The starting design was a 91-residue minibinder modeled against holo-[acyl-carrier-protein] synthase from Mycoplasmatota. Its second and third helices lay across the target's β-strands, and the end of the third reached a neighboring helical surface. All complexes described here were computed, so each binding outcome is a prediction rather than a measurement.

Target: MDDTIKRVFYRQSKSSRRKHMNGLGVDIVRISRFGNLILESKKYRKILSDPETEIFERLTKPERRMEFLAGRFAAKEAIFKALSKTGENFTFPEISVLGDATGALEVTFARETKLRVLVSISHSEENAVAVAVLN

Starting binder: SSSSSFSSFSSSSFSSDDEDYKELVSLASVLGELQELAEKYLEPIKAKNRKLFDYYQKAFEKFLKDNEEDLDKLAKLDDAEHDEVLKELSS

Co-folded model of the target and the binder:
């Protein structure tokens, strides 16, 4: 089967009008893709902000490190998609996704902005899934 | 916008194309359900409602478990884009 046709259909489905929420992003990424990155600081620091890196480097189990990295990658892809019509261009290290006092994830940006983004990350055994909404 | 002329006869409607089409429709449905669940799930975060957050957290986790095969297929459809992003980060 031609994977190109599946990719075109999938992209059209992802851009289908979800009420035209004006800033909804979803990303799904396989956790195993990050196995080669969890030990390479120069590489994972290109995904993680400095505060996220501090949390990541305290994780000791490879599975947890892969889940964290995959989750933050998926979250930042979803955030990027949610912001796509705003004209804003943040790099991955400029975006921080951290738990607040309630345990909910809070999105902050290294440059001042009035943008407010809500994000959720969860995972199955094999995939990290993130959803982001521009508030 | 306007769909190009609709052709009820599509040469891509071989029996193989029928199975591919059914798979794509199923994956689009799962993606749509995920997007709907995401909207409901993020409302408790916005409202800082812990009980509602815990409720939808469980629903979200159950959805992922129940749909893992389709979610894995959806993730594979994005592999090329993810590879490109990861490759740029490695350079």
């Amino acid at each position: 089967m031609d994977d190109t046709i599946k990719r075109v259909f999938y992209r059209q489905s992802k851009s289908s009008r979800r009420k035209h929420m004006n800033g909804l992003g979803v990303d799904i990424v396989r956790i195993s893709r990050f196995g080669n990155l969890i030990l390479e600081s120069k590489k994972y620091r290109k995904i993680l902000s400095d505060p996220e890196t501090e949390i990541f480097e305290r994780l000791t189990k490879p599975e947890r490190r892969m889940e964290f990295l995959a989750g933050r990658f998926a979250a930042k892809e979803a955030i990027f998609k949610a912001l796509s019509k705003t004209g804003e261009n943040f790099t991955f290290p400029e975006i921080s996704v951290l738990g607040d006092a309630t345990g909910a994830l809070e999105v902050t940006f290294a440059r001042e902005t009035k943008l407010r983004v809500l994000v959720s990350i969860s995972h199955s055994e094999e995939n990290a899934v993130a959803v982001a909404v521009l508030n | 916008s306007s769909s190009s002329s609709f052709s009820s006869f599509s040469s891509s409607s071989f029996s193989s194309d029928d199975e591919d089409y059914k798979e794509l429709v199923s994956l689009a449905s799962v993606l749509g359900e995920l997007q709907e669940l995401a909207e409901k799930y993020l409302e408790p975060i916005k409202a800082k409602n812990r009980k509602l957050f815990d409720y939808y957290q469980k629903a979200f986790e159950k959805f992922l478990k129940d749909n893992e095969e389709d979610l894995d297929k959806l993730a594979k459809l994005d592999d090329a884009e993810h590879d490109e992003v990861l490759k740029e980060l490695s350079s």

Binder Leu34, Leu42 and Phe60 covered a strand surface that included target Val129 and Val131, while binder Asp79 and Asp83 formed salt bridges with target Arg33. Each variant was built on, and compared with, the best design so far, called the template.

Put simply, Ser7Phe/Leu24Gln left predicted binding about as before. Binder position 7 had no steady contact with either side chain. Leu24 had rested against target Lys6 and Phe9, whereas glutamine only grazed target Ile5. The pose shifted and binder Gln57 gained a hydrogen bond to target Ser120, perhaps compensating. The template was unchanged.

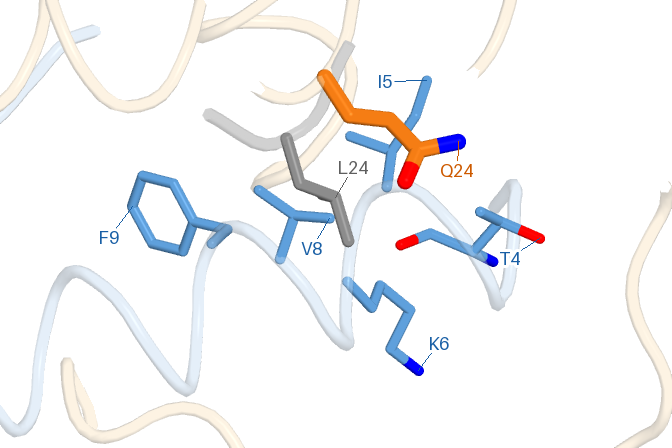
Leu24Gln, with the old side chain gray, the new one orange, and target residues including Ile5, Lys6 and Phe9 blue. Here and below, any dashes link polar atoms that lie close in one sampled model; some don't hold up in repeat predictions, and the text doesn't count them.

With Leu64Ile, predicted affinity improved. In the third helix, isoleucine kept leucine's contacts with target Ser122 and Val129 and exchanged His123 for Ser124, while binder Phe60 gained contact with target Ser120. The β-branched side chain may have fitted this strand edge more closely. This variant became the template.

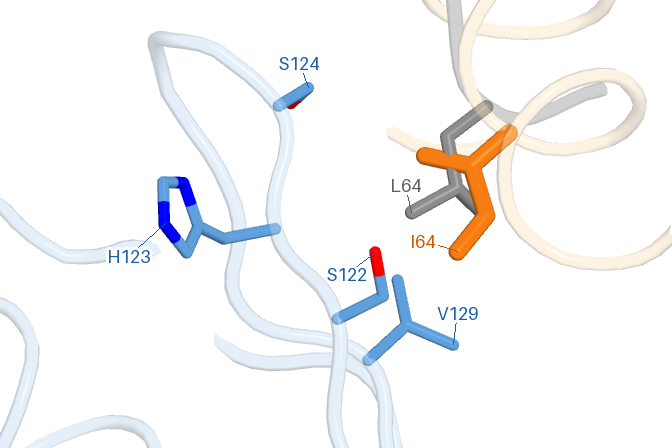
Leu64Ile beside target Ser122, His123, Ser124 and Val129.

The complex bearing Leu24Ala/Leu77Ala was predicted to be much looser. Ala24 lost the packing against target Lys6 and Phe9, and binder Leu34 and Ala75 lost contact with target Val131 and Val29, respectively. Since glutamine had been tolerated at 24 and Leu77 had no steady contact in this template, the direct contacts did not fully explain the decline.

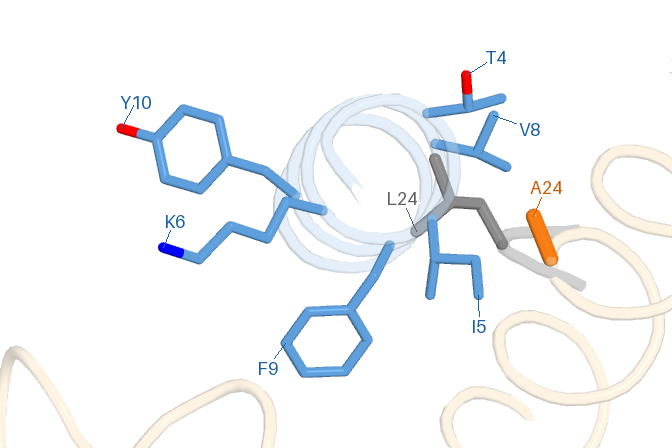
Leu24Ala near target Thr4, Lys6, Val8 and Phe9.

In the Glu39Asp/Asp79Glu/Leu86Phe variant, the modeled interaction was greatly weakened, and no reliable pose emerged. In the template, Glu39 had touched target His20, Asp79 had paired with target Arg30 and Arg33, and Leu86 had met target Phe34 and Phe73. Altered carboxylate reach or crowding by the new ring could have been responsible.

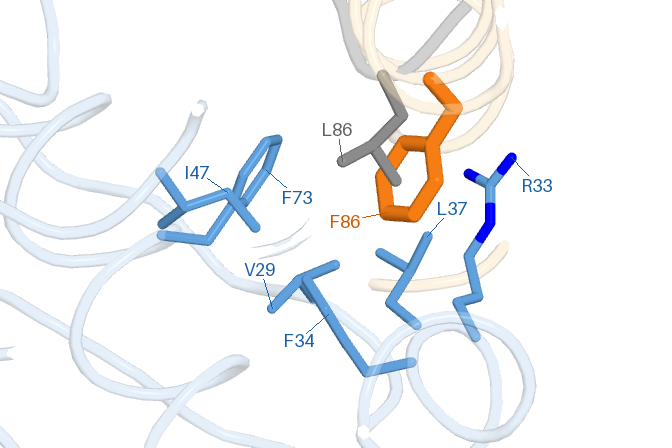
Leu86Phe among target Phe34, Leu37, Ile47 and Phe73.

Engineered into the template, Ser3Tyr/Ser90Phe tightened predicted binding. Position 3 remained without a steady contact. Ser90 had touched only target Lys43, but phenylalanine also reached Leu37, Lys46 and Ile47. Burying the ring among aliphatic groups, including the lysine stems, probably outweighed two lost backbone hydrogen bonds to target Lys46. Both substitutions were carried forward, though neither was tested alone.

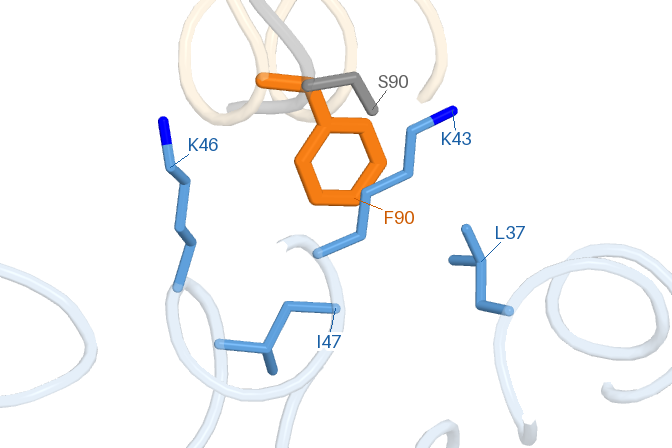
Ser90Phe beside target Leu37, Lys43, Lys46 and Ile47.

Introducing Tyr41Gln brought a steep decline in predicted binding. The second-helix tyrosine had hydrogen-bonded to target Ser120 and packed against both it and Val131. Glutamine can also form hydrogen bonds, but it is shorter and lacks a ring, which may explain why this variant could not be placed with confidence.

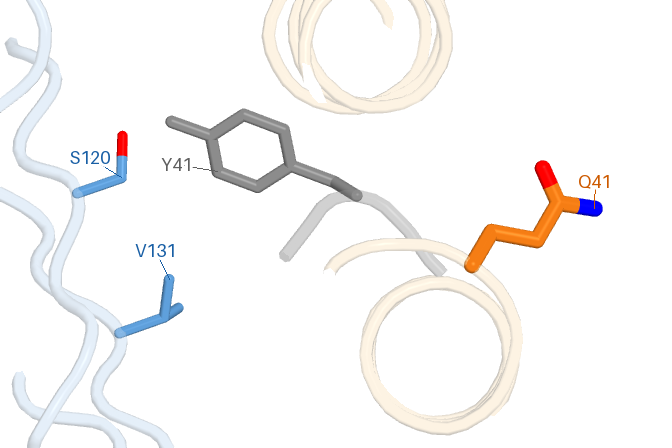
Tyr41Gln, overlaid on the template's pose, with target Ser120 and Val131.

Gln35Met/Ala38Gly/Glu43Met made the binder stick much more tightly in the model. Met35 added target Val26 to glutamine's contact with Leu24, and Met43 reached target Val133, where glutamate had had no steady partner. Gly38 only brushed target Val131, on which alanine had rested. The pose shifted, and binder Tyr56 hydrogen-bonded to target Ser120. Flexible methionines plausibly suited the nonpolar strands, and glycine may have made room, but their contributions were not separated. This became the template.

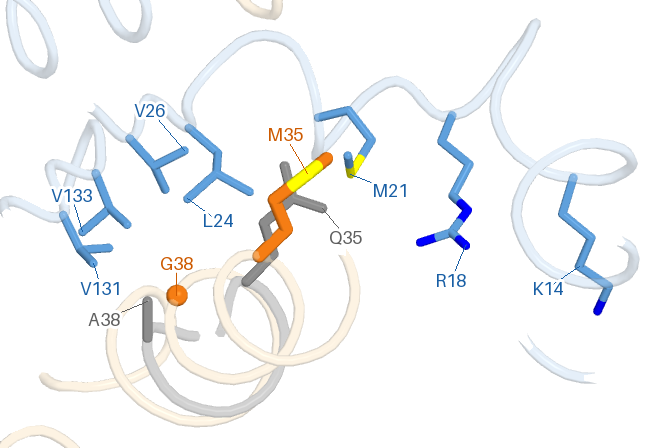
Gln35Met and Ala38Gly near target Leu24, Val26, Val131 and Val133.

With Leu34Ile/Glu39Gly, predicted affinity worsened sharply. Leu34 had sat among target Val26, Ile28, Val129 and Val131, but in a shifted pose isoleucine met Phe9 instead. Gly39 gave up a salt bridge to target Arg18 and packing on Met21. Both new residues also favor helices less than those they replaced, so either could have unsettled the second helix.

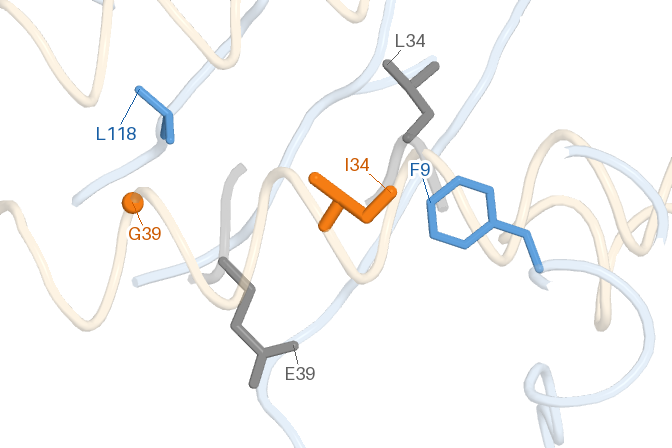
Leu34Ile and Glu39Gly with target Phe9 and Leu118, the template overlaid on the variant's pose.

The complex carrying Glu39Ser/Met43Gln/Ala47Asp was computed to be far looser. Ser39 lay against target Leu118 and Val133 instead of pairing with Arg18, Gln43 lost methionine's hold on target Val133, and Asp47 lost alanine's faint contact with target Asn135. Binder Leu34 also left target Val26, Ile28 and Val129, suggesting that the second helix had slipped.

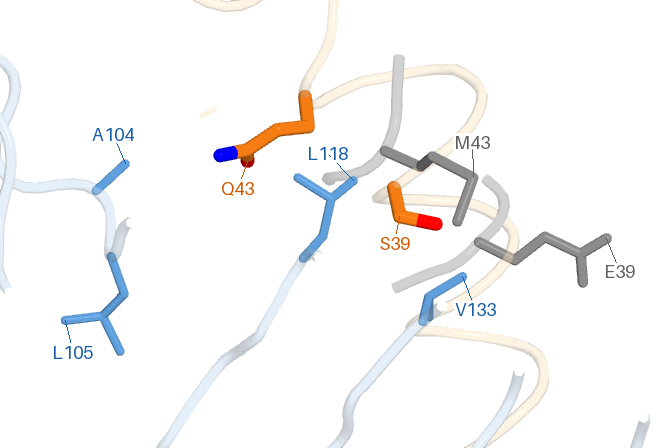
Met43Gln and Glu39Ser with target Leu118 and Val133, the template overlaid on the variant's pose.

In the Pro44Ser/Glu61Lys variant, the predicted interaction was much weakened. Loop position 44 had no steady contact before or after, and both side chains at 61 merely skimmed target Ser122. The binder nevertheless adopted a different pose. These contacts offered no explanation, although a more flexible loop or the reversed charge might have contributed.

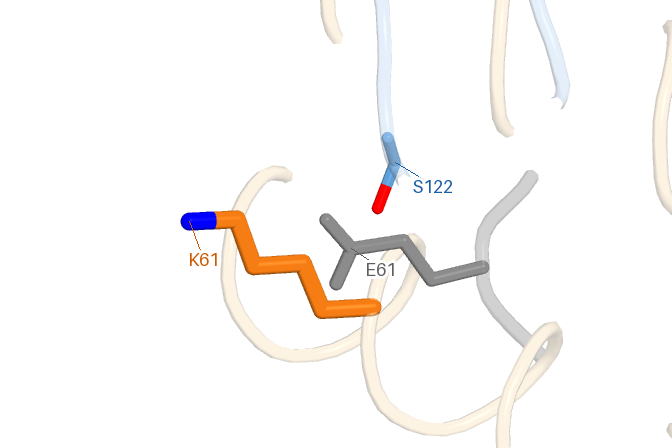
Glu61Lys near target Ser122.

Placed in the template, Lys40Gly/Phe60Trp greatly loosened modeled binding. Position 40 had no steady contact in either form. Phe60 had spanned target Ser120, Ile121, Ser122, Val129 and Val131, whereas tryptophan packed only on the valines and hydrogen-bonded to Ser122. The pose shifted and the salt bridge from binder Glu39 to target Arg18 was lost. The larger ring may have fitted poorly, or glycine may have destabilized the helix.

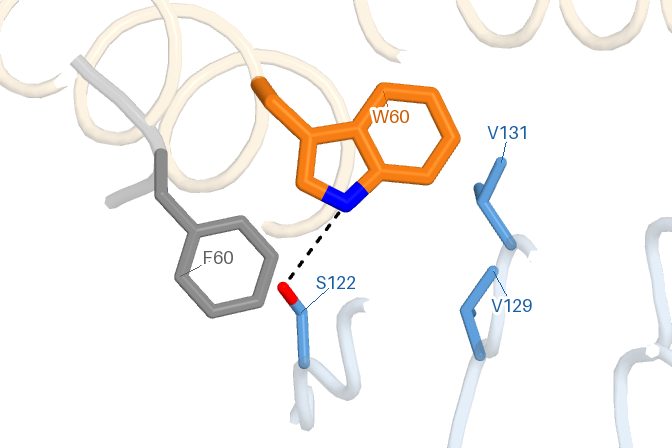
Phe60Trp with target Ser122, Val129 and Val131, the template overlaid on the variant's pose.

Introducing Ser7Phe alone gave a decline in predicted binding. Unlike serine, the first-helix phenylalanine packed against target Phe9, and binder Phe14 and Ala28 also gained contacts. However, binder Tyr56 lost its hydrogen bond to target Ser120. In this template, peripheral packing may have come at the expense of the central interface.

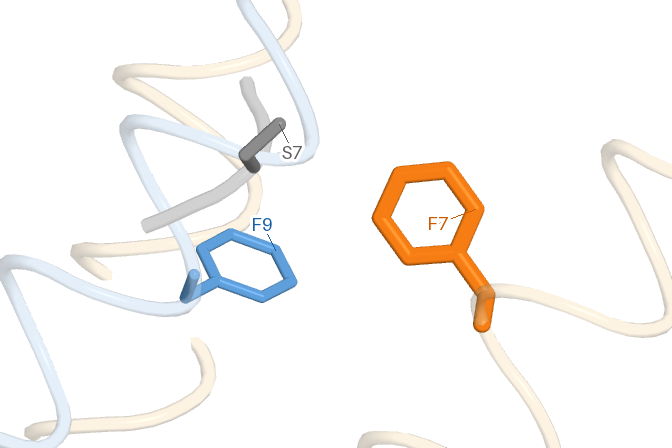
Ser7Phe with target Phe9, the template overlaid on the variant's pose.

Ala47Leu/Asp83Glu/Phe90Glu made the binder stick far less tightly in the prediction, leaving no dependable pose. Ala47 had scarcely touched target Asn135, Asp83 had paired with target Arg33, and Phe90 had filled the patch around target Leu37 and Ile47. A carboxylate probably suited that patch poorly despite the adjacent lysines, but the other substitutions could not be excluded.

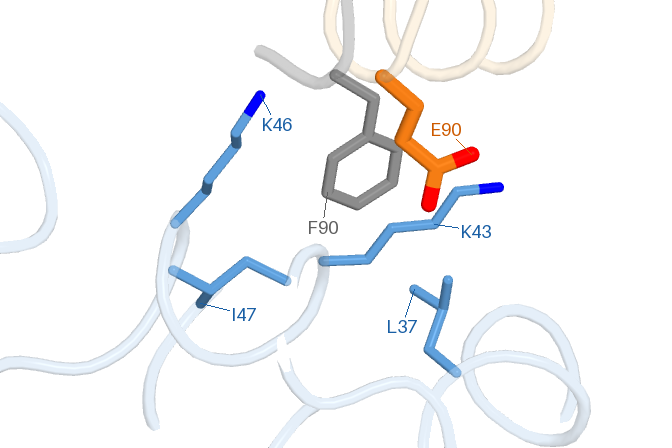
Phe90Glu, overlaid on the template's pose, with target Leu37, Lys43, Lys46 and Ile47.

With Ser7Phe/Phe60Trp, predicted affinity worsened greatly. Phe7 now touched target Gln12, while Trp60 again traded broad packing for a hydrogen bond to target Ser122 and the pose moved. The decline was larger than with Ser7Phe alone, supporting the inference that tryptophan fitted this site poorly.

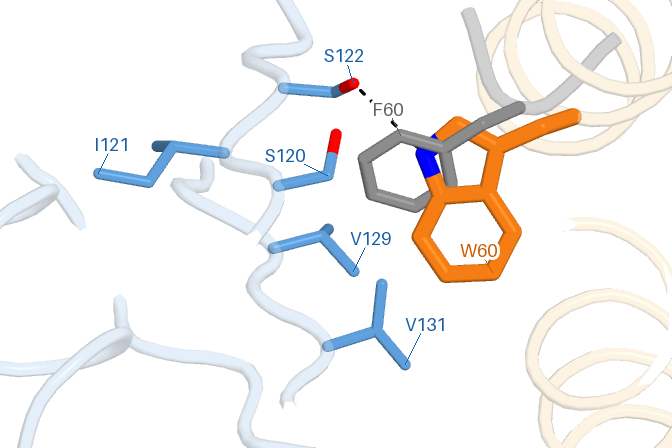
Phe60Trp beside target Ser120, Ile121, Ser122, Val129 and Val131.

The complex bearing Leu89Val was predicted to be much looser. Near the end of the third helix, leucine had contacted target Lys46, Ile47 and Phe92, and the shorter valine missed Ile47. The pose shifted, and distant binder Glu39 and Tyr56 lost their bonds to target Arg18 and Ser120. Leucine's reach thus appeared to help position the whole binder.

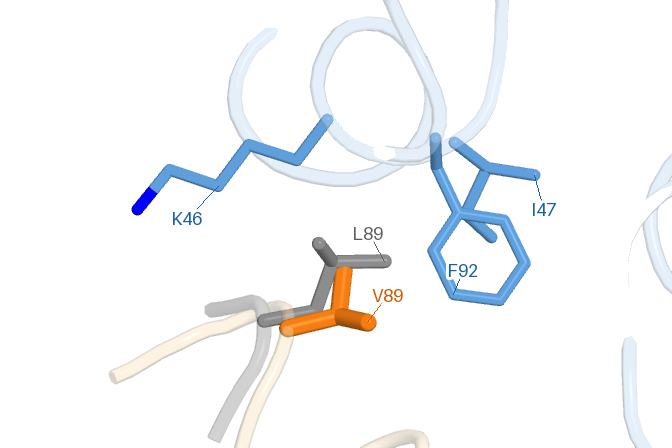
Leu89Val beside target Lys46, Ile47 and Phe92.

In the Glu33Asn/Glu39Ala/Ser91Ala variant, the predicted interaction was severely weakened, and the pose was uncertain. Glu33 had lacked a steady contact and Ser91 had only grazed target Lys46, making loss of the salt bridge between binder Glu39 and target Arg18 the most evident suspect.

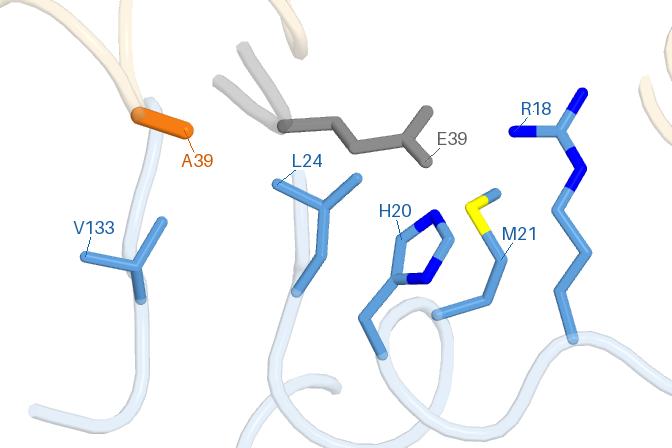
Glu39Ala, overlaid on the template's pose, with target Arg18, His20 and Met21.

The best design overall carried Ser3Tyr/Gln35Met/Ala38Gly/Glu43Met/Leu64Ile/Ser90Phe. It was predicted to bind far better than the starting design, through a confidently modeled interface.

Final binder: SSYSSFSSFSSSSFSSDDEDYKELVSLASVLGELMELGEKYLMPIKAKNRKLFDYYQKAFEKFIKDNEEDLDKLAKLDDAEHDEVLKELFS

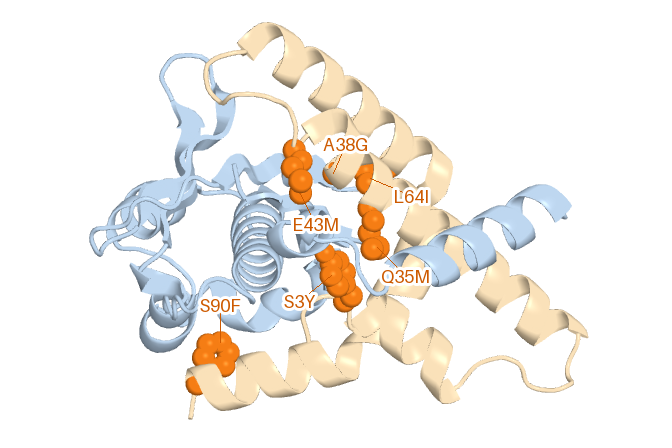
The final complex, with the target pale blue, the binder pale orange and the substituted side chains as orange spheres.

For this target, the predictions favored closely fitted nonpolar side chains over the strands: binder Leu34, Met35, Leu42, Met43, Phe60 and Ile64, with glycine at 38. Target Ser120 was met by a binder tyrosine, first Tyr41 and finally Tyr56. On the helical surface, the models favored leucine at binder position 89 and an aromatic ring at 90, both reaching target Ile47. Acidic binder residues complemented the target's arginines, with Glu39 facing Arg18, Asp79 facing Arg30 and Arg33, and Asp83 facing Arg33.

The predictions argued against replacing binder Tyr41 with glutamine, shortening Leu89 or, in the final template, adding phenylalanine at 7. They also disfavored tryptophan at 60, glutamate at 90 and every replacement tried for Glu39, although these were tested only alongside other substitutions.